Antibody Fv design against a ubiquitin-like domain-containing protein from Helotiales

Target sequence: MSDNGSPDRSSPPVKDKPETLSIKVKDQNNQEMTFKIKYTTKLEKVMAAYCKAQEIDIGTRRFLFEGHRIQKDDTPQSLEMEDDDMIDVFVEQQGGTQ

Starting Fv, with heavy and light chains each numbered sequentially: VH: QVQLVQSGAEVKKPGSSVKVSCKASGGTFSDDAVSWVRQAPGQGLEWMGWILPDDDILNYAQKFQGRVIITADESSNTAYMELNSLKSEDTAVYYCAKESLKLSGEDKDENINAADIWGQGTMVTVSS VL: DIVLTQTPLSLPVSLGDQASISCRSSQSLLNLNGNTYLHWYLQKPGQSPKLLIYKVSNRFSGVPDRFSGSGSGTDFTLKISRVEAEDLGVYFCSQNVFGPTVTFGAGTKLELK

Structure prediction before any mutation:
């Protein structure tokens, strides 16, 4: 039988459920856009919305949360994001030439 | 050609809520955004918020945070704006507007990024 | 928020006059992507706003060439080379340079003398 402890700090900071949070997307020049999304929204959709608004091809950019590349199925819930958390956008680099 | 058709005028009491609909006719919202903008009598335009209907991605003007709920139903091609805790200063015409968004690099002639189609407006009167 | 200041607020004209409307922004509307996100709308009496010009100088579909927009950075101008009766109404500038958030100028009423 597994032990059923009560974790007291493992959940999002707002007790149960704001269904949505604000996410900021910031480029290398400190320009930001803010989106309100569900904790279950795939972040790929946010990246696509950002690229539409910035008039750029999504394939030319990489998106990082806390230094880690955002994966296809990542959500605010899976990454334990909180309100006003930041996604950083960089120009996608070709592999290491040099 | 897409048209936006809004629900009819409403008269409300202070403290109540109103929900205005905005239906796309002759097409769909597609990948475009829907904005809600209001205009009090004799006043200018005030942006309230925005939704990407396909993805339920939202942005609310700070003034309306906590009072406005913008939703969309893709199956009916309809966006909604609900404003709660109505006051007399909420008396206005409420517009929905479609913003044409397009991925860059494909067809530059369609990269408008501004509200290019507007609904006819819905008068909401709040009076005691 | 970015504040847009329109001048004049009322512009009396005779038909056939040239008209000029100014929009000044509290900060630059140039995005680092190279686009400037300043737009112009006309609201005729009893009607919804209609887009006239997007991104400073691009005329929207169906807008006559007597309308032209210009400017950069923080200072923008809409010109009507020969005012017609159908041009009367309230002109608004708007901006969305940093994302979905939109602000509008207070409007300029173009009206007959």
């Amino acid at each position: 039988m597994s032990d059923n402890g009560s974790p007291d700090r493992s959940s999002p900071p707002v007790k149960d459920k704001p269904e949505t949070l604000s996410i900021k997307v910031k480029d290398q020049n400190n320009q930001e856009m803010t989106f309100k999304i569900k904790y279950t929204t795939k972040l790929e959709k946010v990246m696509a919305a950002y690229c539409k608004a910035q008039e750029i091809d999504i394939g030319t950019r990489r998106f990082l949360f806390e230094g880690h590349r955002i994966q296809k199925d990542d959500t605010p819930q899976s990454l334990e994001m909180e309100d006003d958390d930041m996604i950083d956008v960089f120009v996608e680099q070709q592999g290491g030439t040099q | 050609q897409v048209q936006l058709v809004q629900s009819g005028a409403e008269v409300k009491k202070p403290g109540s809520s109103v929900k205005v609909s905005c239906k796309a006719s002759g097409g769909t919202f597609s990948d475009d955004a829907v904005s809600w903008v209001r205009q009090a009598p004799g006043q200018g335009l005030e942006w309230m918020g925005w939704i990407l209907p396909d993805d339920d991605i939202l942005n609310y003007a700070q003034k309306f945070q906590g009072r406005v709920i913008i939703t969309a139903d893709e199956s009916s091609n309809t966006a909604y704006m609900e404003l709660n805790s109505l006051k007399s200063e909420d008396t206005a015409v409420y517009y929905c507007a479609k913003e044409s968004l397009k991925l860059s690099g494909e067809d530059k002639d369609e990269n408008i990024n501004a509200a290019d189609i507007w609904g006819q407006g819905t008068m909401v009167t709040v009076s005691s | 928020d970015i504040v847009l200041t329109q001048t004049p607020l009322s512009l009396p004209v005779s038909l056939g006059d040239q008209a000029s409307i100014s929009c000044r922004s509290s900060q630059s509307l140039l995005n680092l992507n190279g686009n400037t996100y300043l737009h112009w709308y006309l609201q005729k009496p009893g009607q919804s706003p209609k887009l006239l010009i997007y991104k400073v100088s691009n005329r929207f579909s169906g807008v006559p060439d007597r309308f032209s927009g210009s400017g950069s950075g923080t200072d923008f101008t809409l010109k009507i080379s020969r005012v017609e009766a159908e041009d009367l109404g309230v002109y608004f500038c708007s901006q969305n340079v940093f994302g979905p958030t939109v602000t509008f100028g207070a409007g300029t009423k173009l009206e007959l003398k």

All structures and binding outcomes described here were computed, and none was measured.

Step 1. Heavy p.Asp55Ser/p.Ser104Pro was applied to the starting Fv. Asp55, in CDR-H2, had formed a salt bridge with target Lys45, while Ser104, in CDR-H3, had no lasting contact. Predicted affinity increased, and this variant became the parent. Ser55 stayed against Lys45 without the charge pairing, and Pro104 lay along the target loop of Glu55, Ile56 and Asp57. Proline may have stiffened CDR-H3 while adding contact surface, though neither edit was tested alone.

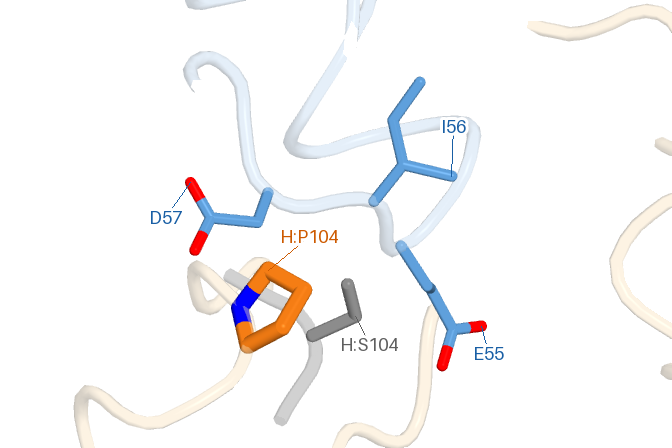
Heavy p.Ser104Pro beside target Glu55, Ile56 and Asp57, with the old side chain gray, the new one orange and target residues blue. These views use one predicted model apiece and draw its polar contacts as dashes; the discussion ignores those that don't recur across predictions.

Step 2. Heavy p.Pro104Ala was combined with light p.Asn31Gln/p.Phe98Ile. Pro104 had covered the target loop, Asn31 in CDR-L1 had hydrogen-bonded to target Gln54, and Phe98 in CDR-L3 had rested against target Gln31. Predicted affinity decreased sharply, so the parent stayed. Ala104 no longer reached Asp57 and the longer light Gln31 lost the hydrogen bond, while Ile98 kept its contact. The first two changes were the likelier causes.

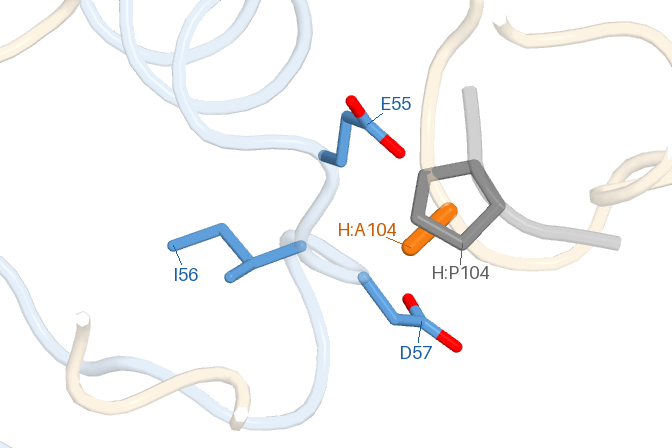
Heavy p.Pro104Ala with target Glu55, Ile56 and Asp57.

Step 3. Heavy p.Leu103Phe was paired with light p.Phe98Ile. Leu103 had sat against Cys51 and Lys52 on the target helix, and Phe98 against target Gln31. The pair increased predicted affinity and became the parent. Phe103 extended its reach to Ala48 and Ile58, whereas Ile98 only brushed target Glu32 and Met33. Broader coverage of a largely nonpolar patch by the aromatic ring plausibly outweighed weakened contacts at heavy Leu52, Ser55 and Asn59, but the two edits were not separated.

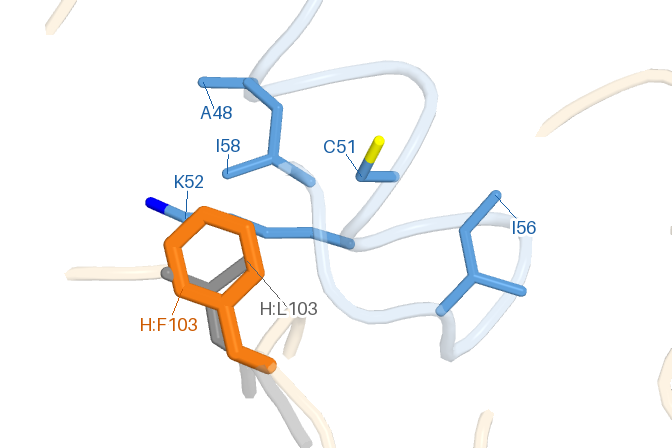
Heavy p.Leu103Phe with target Ala48, Cys51, Lys52, Ile56 and Ile58.

Step 4. Heavy p.Pro104Leu came with light p.Asn33Asp. Pro104 had contacted target Glu55 and Ile56, and Asn33 had hydrogen-bonded to the backbone of target Gln54. A large decrease in predicted affinity followed, and both edits were dropped. The complex could not be modelled reliably. Leucine may have loosened the loop, and aspartate would have replaced a hydrogen-bond donor with a negative charge near target Glu55.

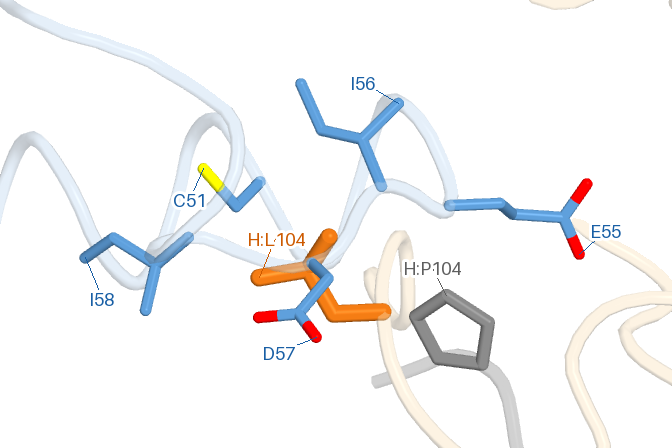
Heavy p.Pro104Leu, laid onto the earlier design's pose, with target Cys51, Glu55, Ile56, Asp57 and Ile58.

Step 5. The edits were heavy p.Ile57Val/p.Leu58Arg and light p.Ser28Gln. In CDR-H2, Ile57 had nestled among target Phe35, Ile37, Lys45 and Val46, and Leu58 had lain against target Lys36, sharing a backbone hydrogen bond with it. Ser28 had no regular partner. Predicted affinity decreased steeply, leaving the parent in place. Val57 fell short of Val46, Arg58 kept both Lys36 interactions, and Gln28 remained unengaged. An underfilled hydrophobic pocket and adjacent positive charges were both possible costs.

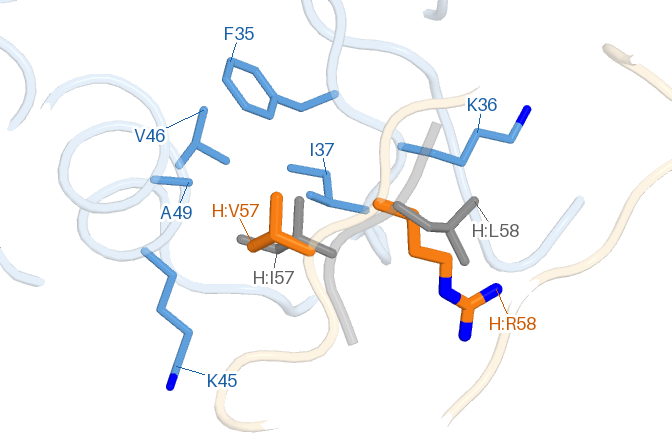
Heavy p.Ile57Val/p.Leu58Arg with target Phe35, Lys36, Ile37, Lys45, Val46 and Ala49.

Step 6. Light p.Val97Tyr/p.Ile98Phe changed two CDR-L3 residues that had only skimmed the target, Val97 at Gln54 and Ile98 at Glu32 and Met33. Predicted affinity decreased, and the parent was kept. Tyr97 grazed target Gln31, and the restored Phe98 met target Met33 and Ala53. These added contacts did not explain the result, although two neighboring rings may have crowded the loop.

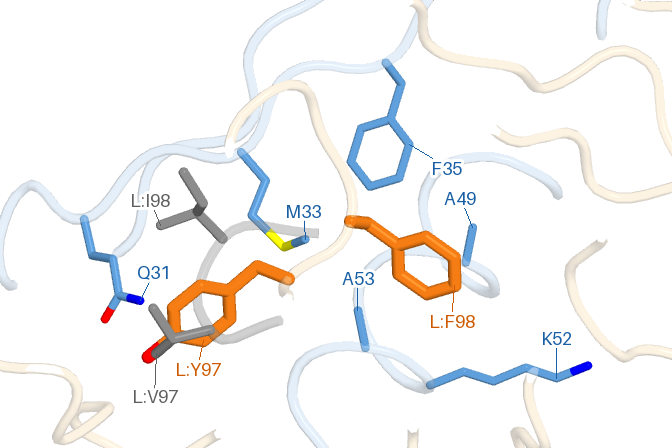
Light p.Val97Tyr/p.Ile98Phe, with the old binder laid onto the new pose, near target Gln31, Met33, Phe35, Ala49, Lys52 and Ala53.

Step 7. Light p.Val97Ile/p.Gly99Ile enlarged two residues in marginal contact with target Gln54 and Met33, respectively. The decrease in predicted affinity was large, and neither edit was retained. Ile97 remained peripheral, while Ile99 pressed more fully against Met33. The contacts offered no clear cause, but CDR-L3 may have needed a backbone shape that glycine adopts more easily than a branched residue.

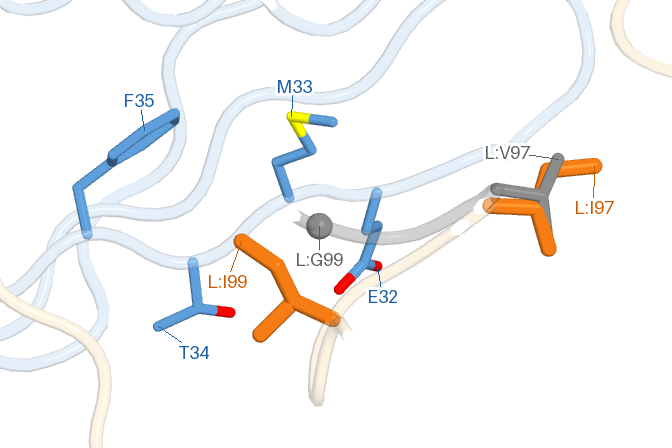
Light p.Val97Ile/p.Gly99Ile, with the old binder laid onto the new pose, near target Glu32, Met33, Thr34 and Phe35.

Step 8. Heavy p.Leu58Asp/p.Lys102Gln replaced the leucine beside target Lys36 and a CDR-H3 lysine that had glanced off target Lys52. Predicted affinity decreased greatly, so the parent stood. No dependable binding pose emerged. Although both edits looked electrostatically reasonable near lysines, aspartate may have been a poor substitute for leucine's nonpolar surface along the target strand.

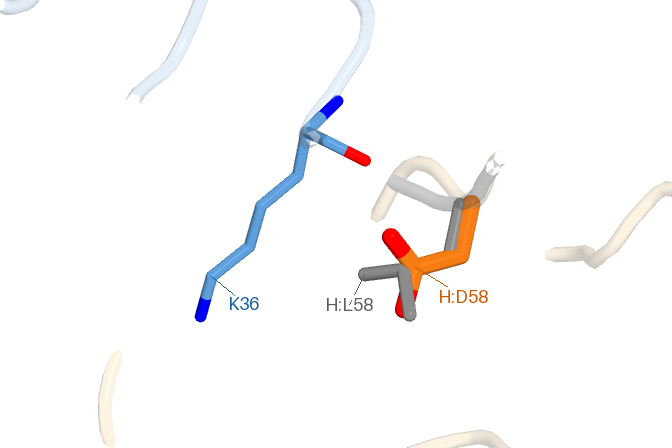
Heavy p.Leu58Asp with target Lys36.

Step 9. Heavy p.Leu58Glu/p.Pro104Trp altered the residues lying against target Lys36 and against target Glu55 and Ile56. This variant was set aside after a large decrease in predicted affinity. Glu58 kept the backbone hydrogen bond but lost the side-chain contact and formed no salt bridge. Trp104 only grazed Asp57, and heavy Phe103 traded Ala48, Cys51 and Lys52 for Ile56. Exchanging proline for a bulky ring may have pulled its neighbor off the helix.

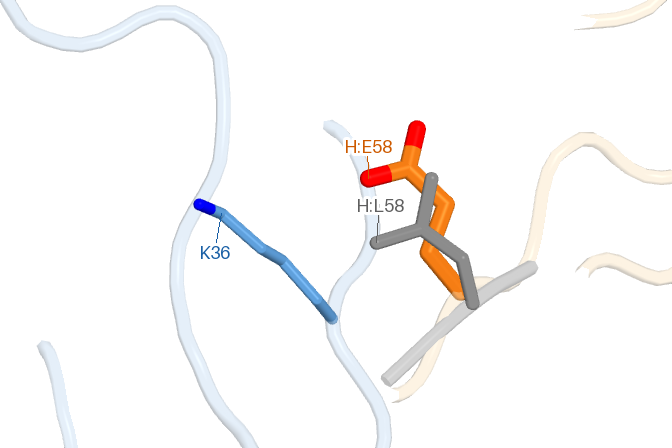
Heavy p.Leu58Glu with target Lys36.

Step 10. Heavy p.Leu58Ala was joined by light p.Val97Asn. Leu58 had engaged target Lys36 through both backbone and side chain, and Val97 had just reached target Gln54. Predicted affinity decreased markedly, and the parent was unchanged. Ala58 retained only the backbone bond, and Asn97 stayed marginal. Together with the earlier variants, this suggested that position 58 benefited from an uncharged side chain long enough to cover lysine's hydrocarbon stem.

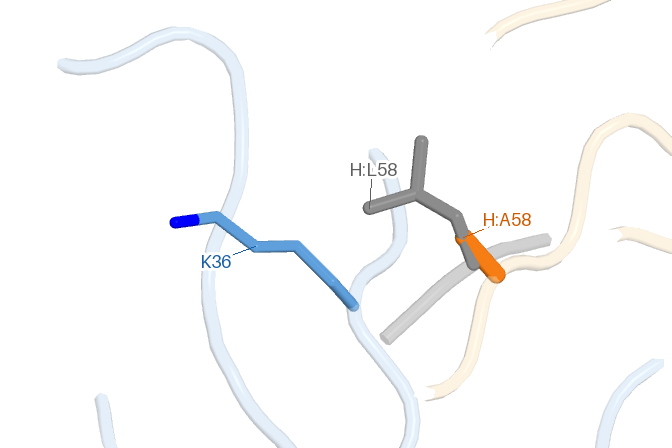
Heavy p.Leu58Ala with target Lys36.

Step 11. Heavy p.Ile57Glu/p.Phe103Trp changed the occupant of the pocket by target Phe35 and Ile37, along with the ring covering target Ala48, Cys51, Lys52 and Ile58. Predicted affinity decreased sharply, and the edits were discarded. The Fv could not be placed with confidence. Burying a carboxylate among nonpolar residues was probably costly despite nearby Lys45, and tryptophan may have been too large for the helix patch.

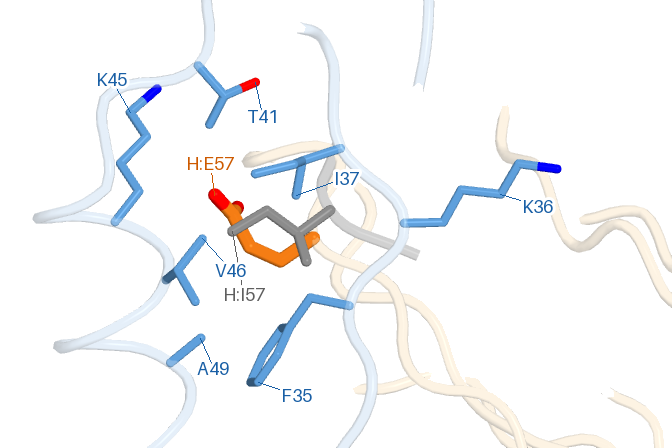
Heavy p.Ile57Glu with target Phe35, Lys36, Ile37, Thr41, Lys45, Val46 and Ala49.

Step 12. Heavy p.Leu52Glu/p.Leu101Val accompanied light p.Ser28Leu. Leu52 had lightly touched target Ala49, Leu101 had rested on target Lys52, and Ser28 had no steady partner. The parent was retained because predicted affinity decreased steeply. Glu52 formed a salt bridge with Lys52, Val101 kept its contact, and Leu28 brushed target Gln31. However, heavy Asp31 exchanged its own Lys52 salt bridge for a backbone hydrogen bond, and heavy Phe103 left Ala48 and Cys51. The new ion pair seemed to replace an existing one while helix packing suffered.

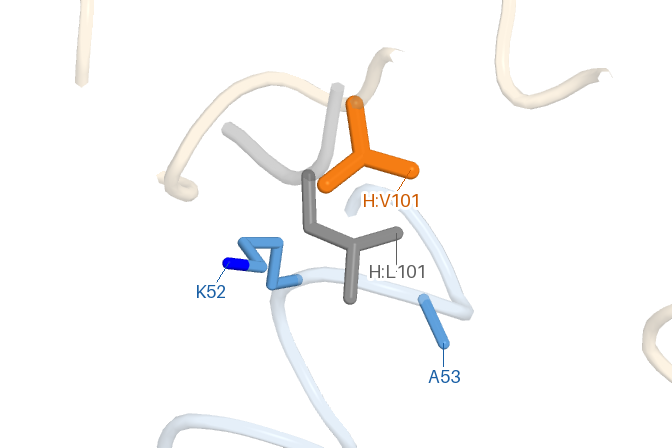
Heavy p.Leu101Val with target Lys52 and Ala53.

Step 13. Heavy p.Ile57Tyr was combined with light p.Leu32Gly/p.Tyr37Phe. Ile57 had filled the hydrophobic pocket, Leu32 had contacted target Asp27 and Asn29, and Tyr37 had lain against and hydrogen-bonded to target Glu55. Predicted affinity decreased greatly, and nothing was carried forward. The modelled pose was too uncertain to interpret. Tyrosine may have overfilled the pocket, and Phe37 lacked the hydroxyl needed for the Glu55 bond.

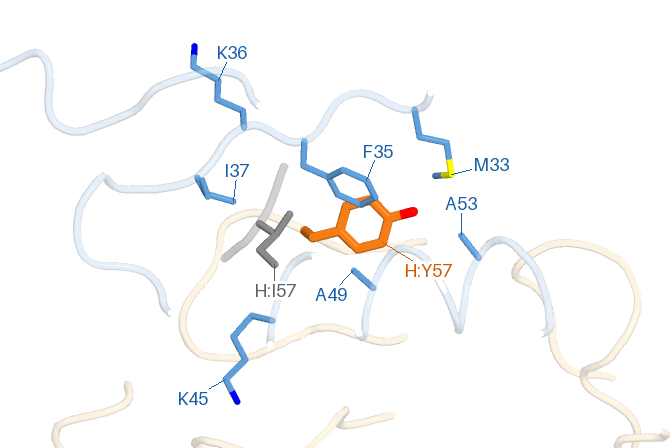
Heavy p.Ile57Tyr with target Met33, Phe35, Lys36, Ile37, Lys45, Ala49 and Ala53.

Step 14. Heavy p.Ser55Gly/p.Leu58Pro came with light p.Ile98Leu. Ser55 had been in faint contact with target Lys45, and Ile98 with target Glu32 and Met33, while Leu58 had paired with the Lys36 backbone. A large decrease in predicted affinity left the parent as it was. No trustworthy pose was obtained. Proline, which lacks a backbone amide hydrogen, was the most plausible cause because it could have disrupted that pairing.

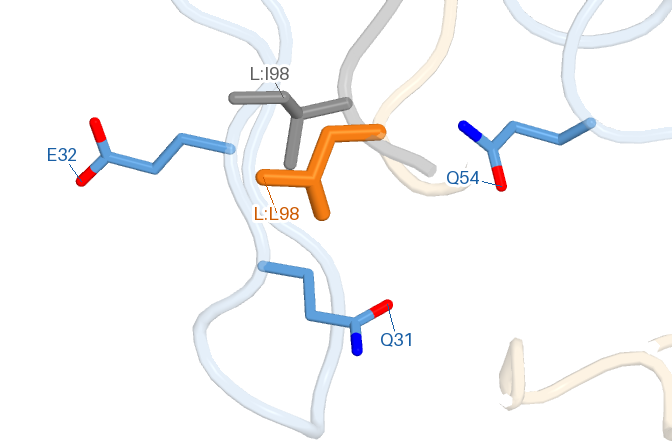
Light p.Ile98Leu with target Gln31, Glu32 and Gln54.

Step 15. The edits were light p.Leu32Ser/p.Phe60Leu/p.Thr101Pro. Leu32 had sat against target Asp27 and Asn29, whereas Phe60 in CDR-L2 and Thr101 in CDR-L3 had no sustained contact. Predicted affinity increased, making this the new parent. Ser32 only skimmed the same residues, and Leu60 and Pro101 stayed clear of the target. Elsewhere, heavy Ser55 settled against Lys45, heavy Asn59 bonded to the Thr34 backbone and light Ile98 reached Gln31, while heavy Trp50 left Phe35. Serine may have suited its polar surroundings, or proline may have steadied CDR-L3, but the contacts did not identify the cause.

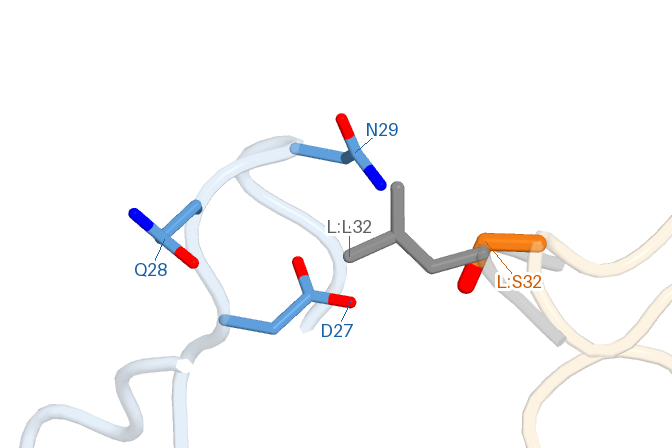
Light p.Leu32Ser with target Asp27, Gln28 and Asn29.

Step 16. Heavy p.Pro104Phe was combined with light p.Asn33Ile/p.Lys55Thr. Pro104 had contacted target Glu55 and Ile56, Asn33 had bonded to the target Gln54 backbone, and light Lys55 had formed a salt bridge with Glu55. Predicted affinity decreased sharply, and the parent was kept. The Fv adopted a different pose, with Phe104 against target Glu44, Met47, Gln71 and Lys72, Ile33 grazing target Ile58 and Gly59, and Thr55 unengaged. Removing three contacts around Gln54 and Glu55 together probably unseated it.

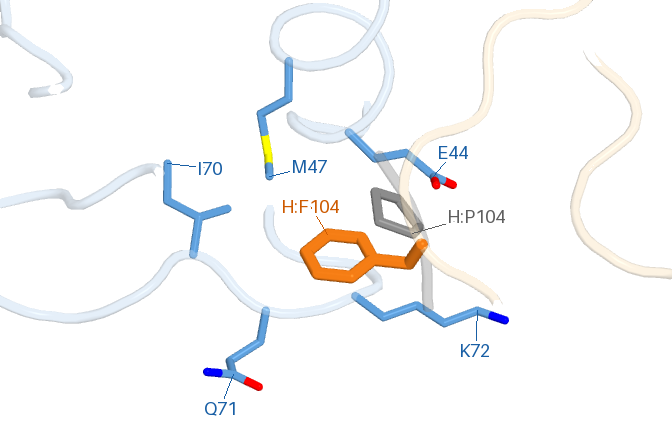
Heavy p.Pro104Phe, with the old binder laid onto the new pose, near target Glu44, Met47, Ile70, Gln71 and Lys72.

The best design came from step 15 and carried heavy p.Asp55Ser/p.Leu103Phe/p.Ser104Pro and light p.Leu32Ser/p.Phe60Leu/p.Phe98Ile/p.Thr101Pro. Its predicted affinity was far above that of the starting Fv, and its interface was modelled with confidence.

Final sequence: VH: QVQLVQSGAEVKKPGSSVKVSCKASGGTFSDDAVSWVRQAPGQGLEWMGWILPDSDILNYAQKFQGRVIITADESSNTAYMELNSLKSEDTAVYYCAKESLKFPGEDKDENINAADIWGQGTMVTVSS VL: DIVLTQTPLSLPVSLGDQASISCRSSQSLLNSNGNTYLHWYLQKPGQSPKLLIYKVSNRLSGVPDRFSGSGSGTDFTLKISRVEAEDLGVYFCSQNVIGPPVTFGAGTKLELK

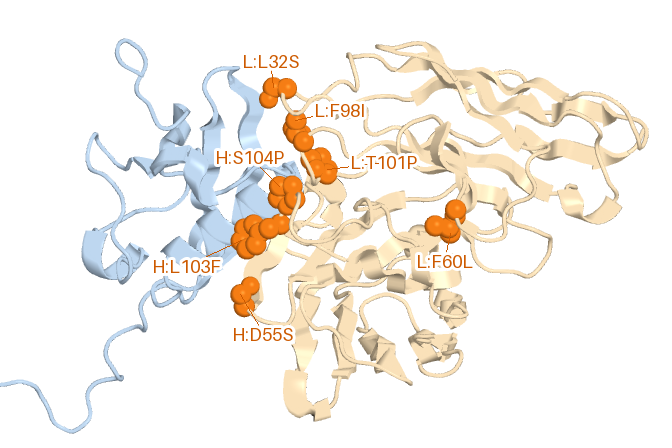
The whole final complex, with the target pale blue, the binder pale orange and side chains that differ from the start shown as orange spheres.

Although edits were always tested in groups, the predictions favored three features. Along the target strand, they favored a medium, branched hydrophobe like heavy Ile57 among Phe35, Ile37, Lys45 and Val46, with heavy Leu58 engaging both the backbone and side chain of Lys36. On the helix, they favored heavy Phe103 over Ala48, Cys51, Lys52 and Ile58, with heavy Leu101 and Asp31 providing nonpolar contact and a counter-charge for Lys52. Around target Gln54 and Glu55, they favored heavy Pro104 alongside hydrogen-bonding light Asn31, Asn33, Asn35 and Tyr37 and positively charged light Lys55.

The predictions argued against replacing heavy Ile57, Leu58 or Pro104, adding acids to CDR-H2 merely because target lysines were close, enlarging light residues 97 and 99, and removing the polar partners of target Gln54 and Glu55.